The binder covers a patch of a Hedgehog/Intein (Hint) domain-containing protein from Rhodobacterales, where short helices and neighboring loops present aromatic, aliphatic and acidic side chains. It is a 72-residue minibinder that meets this surface with two helices.

Target sequence: MRPSQTGEPVKARAELNAQGFSLGSRILTMDGELPVEFLSPGDRIITRDSGVAELISIRAIRTRCEMVAVMGGSLGHNKPDDDAVVPADQGVFLRDWRADALRGTPRAVVPARELTDGEFIRSLGQQNVTLHILEFDAPHILYVDGMELATELPEPLPHAA

Starting binder: GLEAFEAEFERILELMEEGREFHEELLRRRGPKNPKESRRRTRAFLDRIFGARLAFFLAEFEEFLRRERRRQ

Modelled complex:
């Protein structure tokens, strides 16, 4: 087991409020790609992990958090399909060499801040933003701006507790 | 044992080469054209991605070697 990362208790979804989707983020749904602000409870959202999931609720929060710019194609395989901006704590699902590099696993969800390279994936610093929080019956991996983004980060990696 | 450490090191090197190739391709398309600056930026990228994993490996390997010397 890697010795890094905290032994903190599992955090509730609400305590991770720096996750979410800003205005104009395009979410893949059964009705096509829709801006996140156009979603309503009951909408059927396409997920990587479960096929289709029903949106239970959506709310917008205003918060101050670090934002990360992700240049089109910088995650490989034309992901994202155009330049995108996400919170630094937004979970990004990886299933290529990066998952093994960062976590030692074939697949991983990591916060966007861990993907920054100073050039193609860059911190924009702290910003006052409105984030849309989508609630489902379980965590899911959504298609957002052509990226695979998780609704929750996994439990923190073990670190000296 | 020693075989496990060798396998992990080989895996790290393979991943670093894959990351290097990926980053250099992005730089060719969307980055500076200066070869020295491109190499410098690729090294920084690899350090950012692999630094912690490599440091952890080296620490574990050094401890393994210390234990093997004491058993002699």
């Amino acid at each position: 087991m890697r010795p890094s990362q905290t032994g903190e208790p599992v955090k509730a979804r609400a305590e991770l409020n720096a996750q979410g989707f800003s205005l104009g983020s395009r979410i893949l749904t059964m009705d096509g790609e829709l801006p996140v602000e156009f979603l309503s409870p009951g909408d059927r959202i396409i997920t990587r992990d479960s096929g289709v999931a029903e949106l239970i609720s959506i709310r917008a929060i205003r918060t101050r958090c670090e934002m990360v710019a992700v240049m089109g194609g910088s995650l490989g395989h034309n992901k994202p399909d155009d330049d995108a901006v996400v919170p630094a704590d937004q979970g990004v699902f990886l299933r290529d060499w990066r998952a093994d590099a960062l976590r030692g696993t074939p697949r991983a969800v990591v916060p966007a801040r861990e993907l920054t390279d100073g050039e193609f994936i860059r911190s924009l610093g702290q910003q006052n933003v409105t984030l849309h929080i989508l609630e489902f019956d379980a965590p899911h991996i959504l298609y957002v701006d052509g990226m695979e983004l998780a609704t929750e980060l996994p439990e923190p990696l073990p670190h000296a507790a | 044992g020693l075989e496990a450490f060798e396998a992990e090191f080989e895996r790290i090197l393979e991943l670093m080469e894959e990351g290097r190739e990926f980053h250099e391709e992005l730089l060719r398309r969307r980055g500076p054209k200066n070869p020295k600056e491109s190499r410098r930026r690729t090294r920084a990228f690899l350090d950012r991605i692999f630094g912690a994993r490599l440091a952890f490996f080296l620490a574990e390997f050094e401890e393994f070697l210390r234990r093997e010397r004491r058993r002699q």

All structures, and all judgments of whether binding rises, falls or holds, are computed rather than measured. Substitutions are always in the binder, and the residues they touch are the target's. The starting design is the first lead.

## Mutant 1: Leu15→Phe

Leu15, in helix 1, rests against target Trp97 and Asp100. The thing to know about Leu15→Phe is that it is predicted to weaken the interaction. The mutant cannot be placed reliably on the target; the ring may be too bulky here.

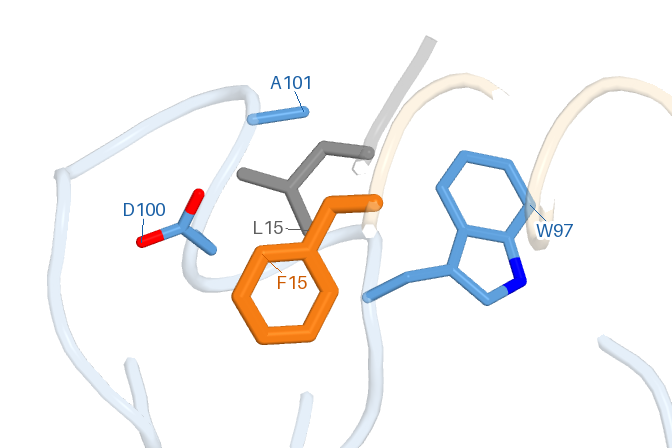
Leu15→Phe near target Trp97 and Asp100, with the old side chain gray, the new one orange and target residues blue. Here and below, any dashes link polar atoms that lie close in one sampled model; the text counts only contacts that most of the models share.

## Mutant 2: Phe22→Ser and Leu27→Trp

In helix 1, Phe22 touches target Leu75, Gly76, Trp97 and Arg98, while Leu27 touches Phe120. With both substitutions present, the binder's hold is expected to stay about the same. Ser22 keeps Trp97 and hydrogen-bonds to Arg98, and Trp27 spans Glu119 and Phe120. These gains may offset the lost ring.

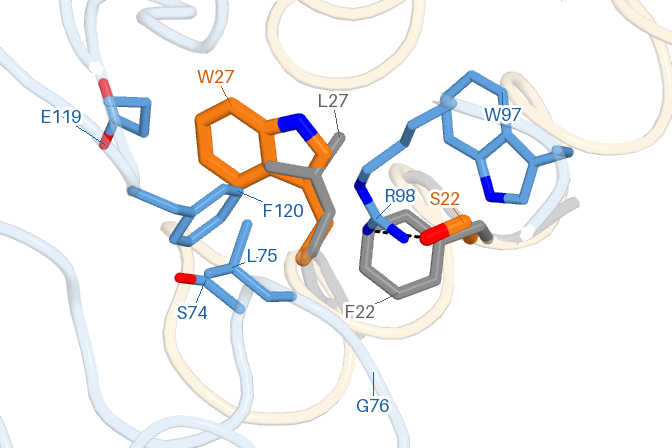
Phe22→Ser and Leu27→Trp with target Trp97, Arg98, Glu119 and Phe120.

## Mutant 3: Phe45→Tyr and Phe56→Arg

In helix 2, Phe45 lies against target Trp97 and Asp117; Phe56 has no persistent partner. According to the prediction, this mutant binds far better than the current lead, and it takes over. Tyr45 lines the stretch from Glu114 to Asp117 and hydrogen-bonds to the Glu114 backbone, while Arg56 finds no lasting contact. Broader packing may help, but neither substitution can be credited alone.

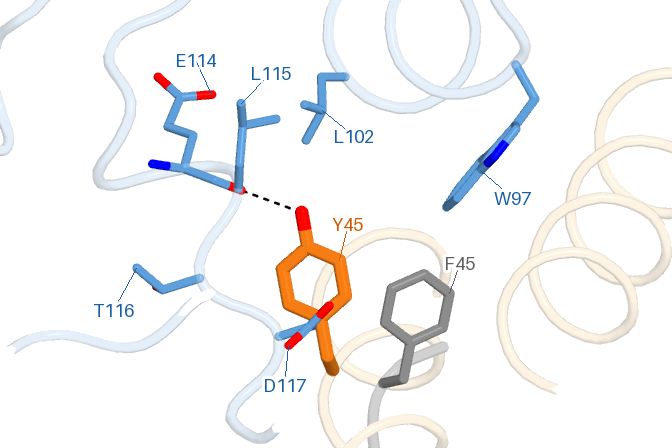
Phe45→Tyr beside target Trp97 and Glu114 through Asp117.

## Mutant 4: Arg30→Tyr and Leu46→Lys

Arg30, in helix 1, touches target Met71 and Phe120, hydrogen-bonds to the Gly72 backbone and forms a salt bridge with Asp83. Leu46, in helix 2, touches Trp97. Introduce both substitutions and the modelled result is a steep decline in binding. No dependable pose emerges. Losing arginine's polar contacts or putting a charge on a hydrophobic face could each be responsible.

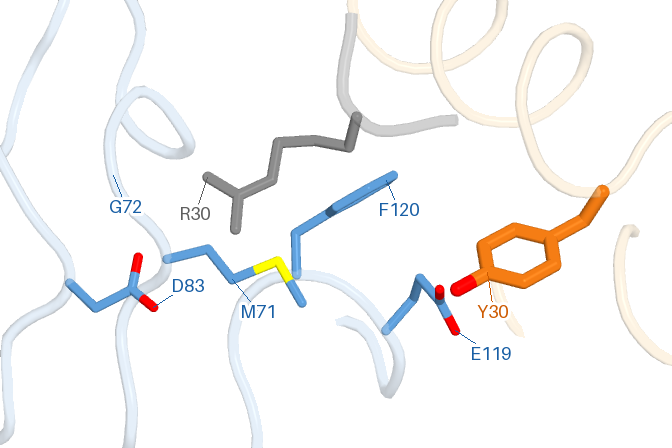
Arg30→Tyr laid onto the earlier design's pose, near target Met71, Gly72, Asp83 and Phe120.

## Mutant 5: His23→Tyr and Leu27→Ile

Both helix 1 residues lean on target Phe120. The pair of substitutions is predicted to strengthen the interaction, and becomes part of the current lead. Ile27 keeps that contact, while Tyr23 also reaches Trp97 and Asp117 and hydrogen-bonds to Arg98 and Asp117. Tyrosine's longer reach is a plausible explanation, although it is not tested separately.

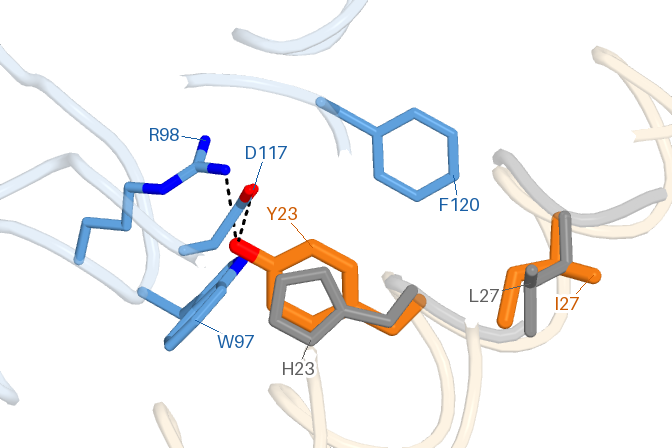
His23→Tyr and Leu27→Ile with target Trp97, Arg98, Asp117 and Phe120.

## Mutant 6: Arg11→Gln

Arg11, in helix 1, forms a salt bridge with target Asp100. With glutamine in its place, the computed grip hardly changes. Gln11 hydrogen-bonds to the same aspartate, suggesting that the charge is dispensable. Arg11 stays in the lead.

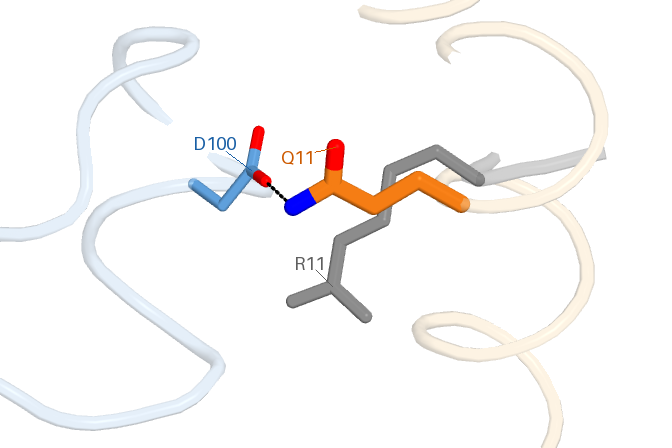
Arg11→Gln beside target Asp100.

## Mutant 7: Phe50→Tyr

Phe50, in helix 2, sits against target Trp97 and Ala101. The prediction has this mutant binding worse than the current lead. Tyr50 retains Ala101 but loses Trp97, perhaps because the ring shifts to accommodate a hydroxyl in nonpolar surroundings.

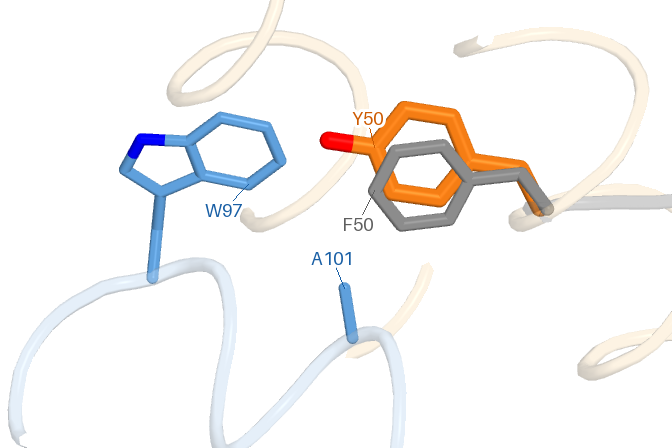
Phe50→Tyr with target Trp97 and Ala101.

## Mutant 8: Arg41→Leu and Tyr45→Arg

In helix 2, Arg41 touches target Gly118 and pairs with Glu119; Tyr45 lines Glu114 through Asp117. These substitutions bring a large drop in predicted binding. Leu41 only grazes Glu119. Arg45 takes up that salt bridge and touches Asp117 and Phe120, but abandons Glu114 through Thr116. Relocating the charge apparently cannot replace the original arrangement.

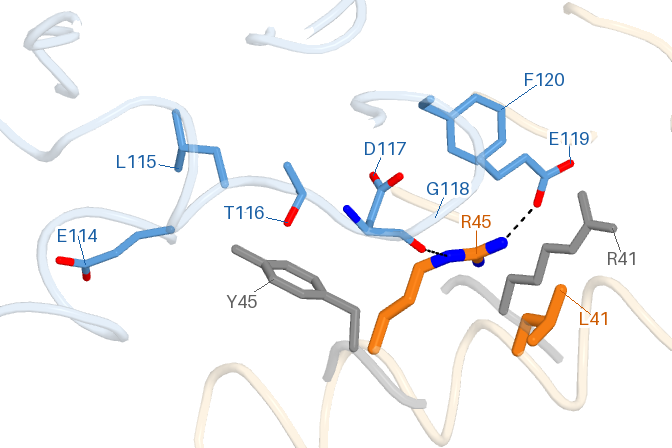
Arg41→Leu and Tyr45→Arg along target Glu114 through Phe120.

## Mutant 9: Arg11→Tyr

The current lead still pairs Arg11 with target Asp100. Arg11→Tyr is predicted to leave the interaction essentially alone, and is not adopted. Tyr11 simply rests against Asp100. As with glutamine, losing the salt bridge seems to cost little.

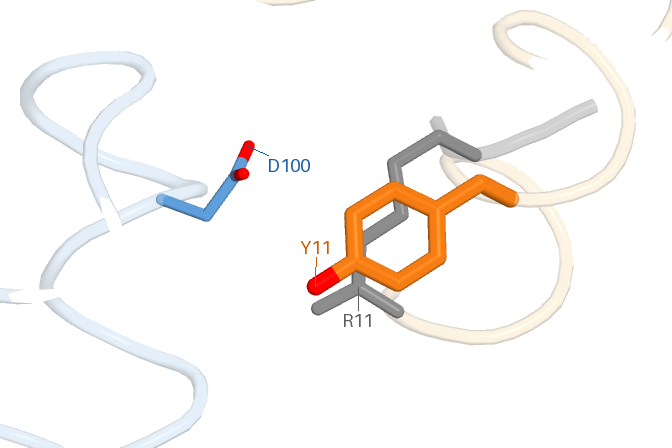
Arg11→Tyr beside target Asp100.

## Mutant 10: Phe22→Met

Phe22 now touches target Gly76, Trp97 and Arg98. Provided methionine replaces it, the modelled hold remains much as before. Met22 keeps Trp97 and Arg98, so a flexible hydrophobic chain seems an adequate substitute for the ring. The lead is unchanged.

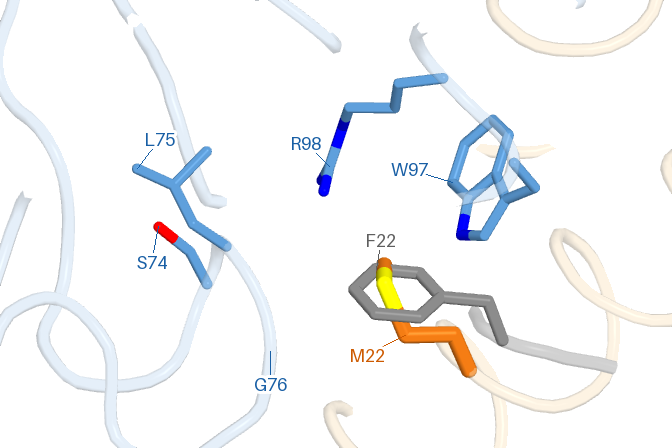
Phe22→Met with target Gly76, Trp97 and Arg98.

## Mutant 11: Leu15→Ala and Tyr45→Leu

Leu15 contacts target Trp97 and Asp100, and Tyr45 contacts Glu114 through Asp117. This mutant is predicted to bind less well than the current lead. Ala15 keeps its partners, whereas Leu45 reaches only Asp117. Reduced coverage at position 45 is the likelier cause, though the effects are not separated.

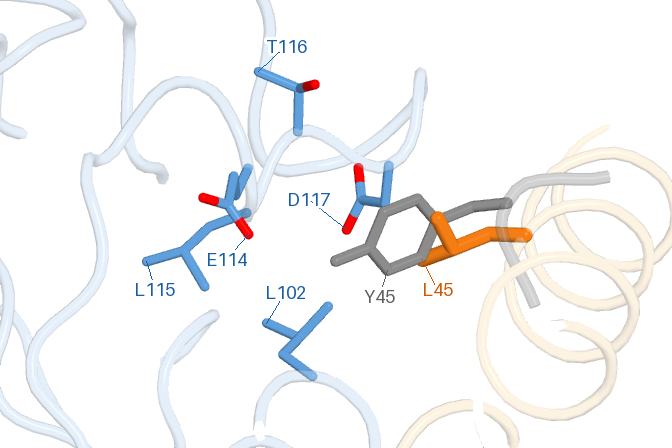
Tyr45→Leu beside target Glu114 through Asp117.

## Mutant 12: Ser38→Ala and Tyr45→Phe

In helix 2, Ser38 hydrogen-bonds to target Glu119, and Tyr45 to the Glu114 backbone. Remove both hydroxyls and there is no real shift in computed binding. Ala38 still touches Glu119, and Phe45 covers Leu115 through Asp117. The ring appears to matter more than these hydrogen bonds, so tyrosine's hydroxyl is unlikely to explain mutant 3 by itself. The lead keeps Ser38 and Tyr45.

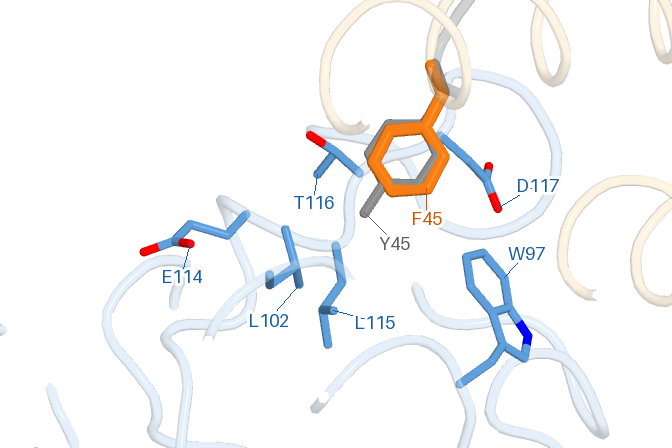
Tyr45→Phe beside target Glu114 through Asp117.

## Mutant 13: Thr42→Arg and Arg56→Phe

In helix 2, Thr42 nestles against target Glu119 and Phe120, while Arg56 just brushes Ala101 and Leu102. Together the substitutions are predicted to weaken the interaction greatly. Arg42 scarcely meets threonine's partners, and Phe56 touches His159. Arginine may be too long for position 42, or its loss at 56 may matter more than the faint contacts suggest.

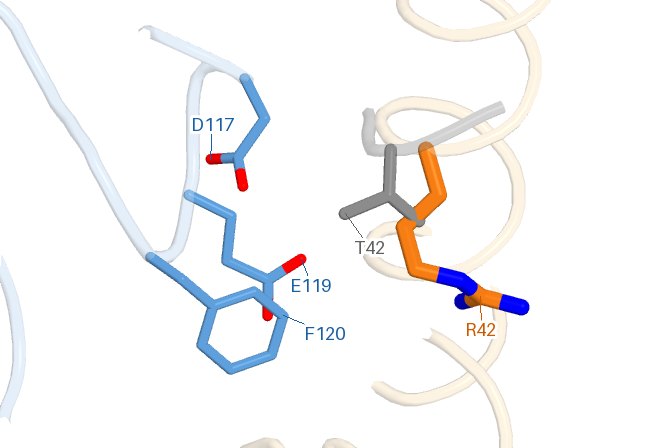
Thr42→Arg with target Asp117, Glu119 and Phe120.

## Mutant 14: Leu15→Ser

Leu15 still lies against target Trp97 and Asp100. With serine there, the binder's hold is expected to tighten, and this mutant becomes the current lead. Ser15 preserves both contacts and adds a hydrogen bond to Asp100. A small hydroxyl donor probably suits the carboxylate better than hydrocarbon does, consistent with phenylalanine's poor showing.

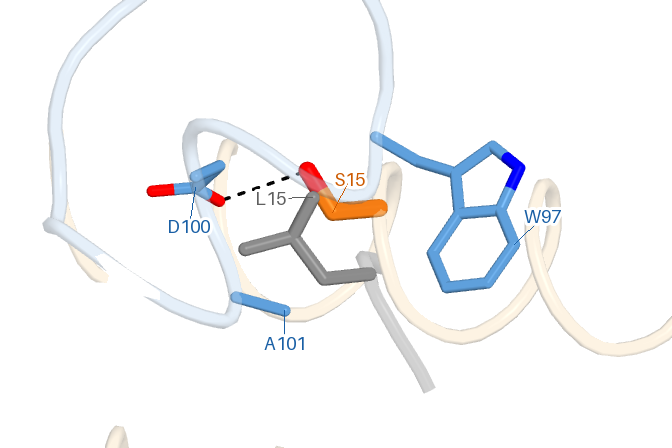
Leu15→Ser with target Trp97 and Asp100.

## Mutant 15: Phe22→His

Phe22 here covers target Ser74, Leu75, Gly76 and Trp97. According to the prediction, the mutant binds about as well as the current lead, which stands. His22 keeps Trp97 and hydrogen-bonds to Arg98 and the Ser74 backbone, apparently trading packing for polar contacts.

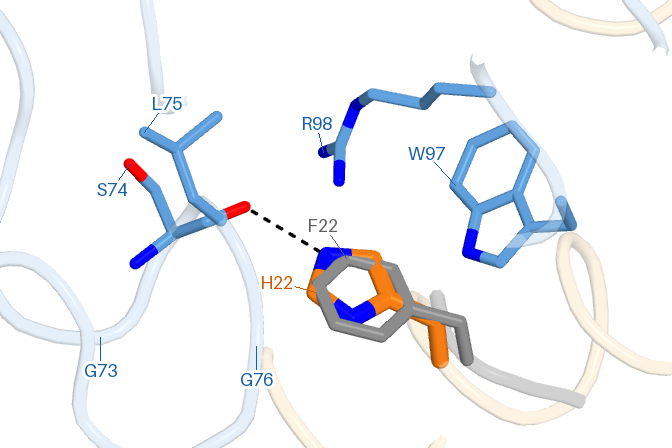
Phe22→His with target Ser74, Leu75, Gly76, Trp97 and Arg98.

## Mutant 16: Arg41→Lys and Arg53→Lys

In helix 2, Arg41 pairs with target Glu119 and lies near the like-charged Arg122. Arg53 binds the side chain and backbone of Asp100 and touches Ala101 and Gly104. Introduce both lysines and predicted binding falls sharply. The salt bridges survive, but Lys53 misses Gly104, and binder Arg56 loses a hydrogen bond to the Ala101 backbone. These differences do not fully explain the drop; arginine's broad, flat tip may matter.

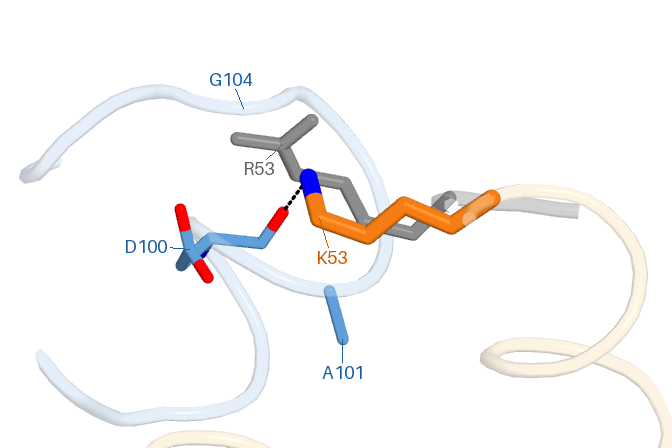
Arg53→Lys with target Asp100, Ala101 and Gly104.

## What this target wants

The best design overall is mutant 14, carrying Leu15→Ser, His23→Tyr, Leu27→Ile, Phe45→Tyr and Phe56→Arg. Its interface is modelled with confidence, and it is predicted to bind far better than the starting design.

Final binder: GLEAFEAEFERILESMEEGREFYEELIRRRGPKNPKESRRRTRAYLDRIFGARLARFLAEFEEFLRRERRRQ

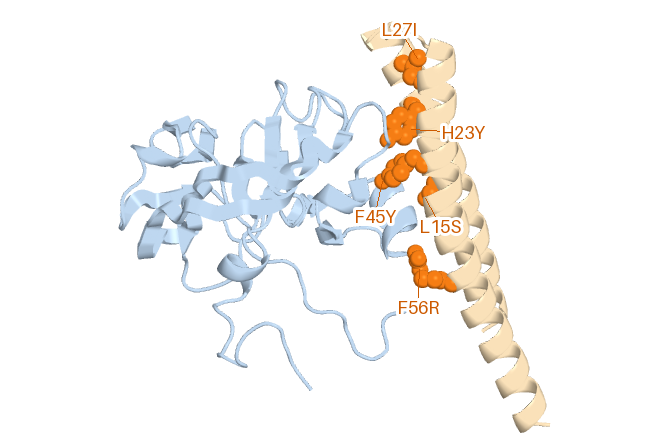
The whole final complex, with the target pale blue, the binder pale orange and side chains that differ from the start as orange spheres.

The predictions favor hydrophobic cover for target Trp97 and Phe120, bordered by polar contacts. On the binder, Leu46 and Phe50 cover Trp97; Leu26, Ile27 and the compact Thr42 cover Phe120; and Tyr23 bridges the two. Position 45 favors an aromatic ring along target Leu115 through Asp117, and position 15 a small hydrogen-bond donor for target Asp100. Arginines are best retained at binder positions 30, 41, 53 and 56, although each was changed only alongside another residue. Positions 11 and 22 accept varied side chains.

The predictions argue against a bulky ring at binder position 15 or a hydroxyl on the ring at 50. On the less certain evidence of paired substitutions, they also discourage leucine at 45, positive charges at 42, 45 or 46, and treating lysine as interchangeable with arginine.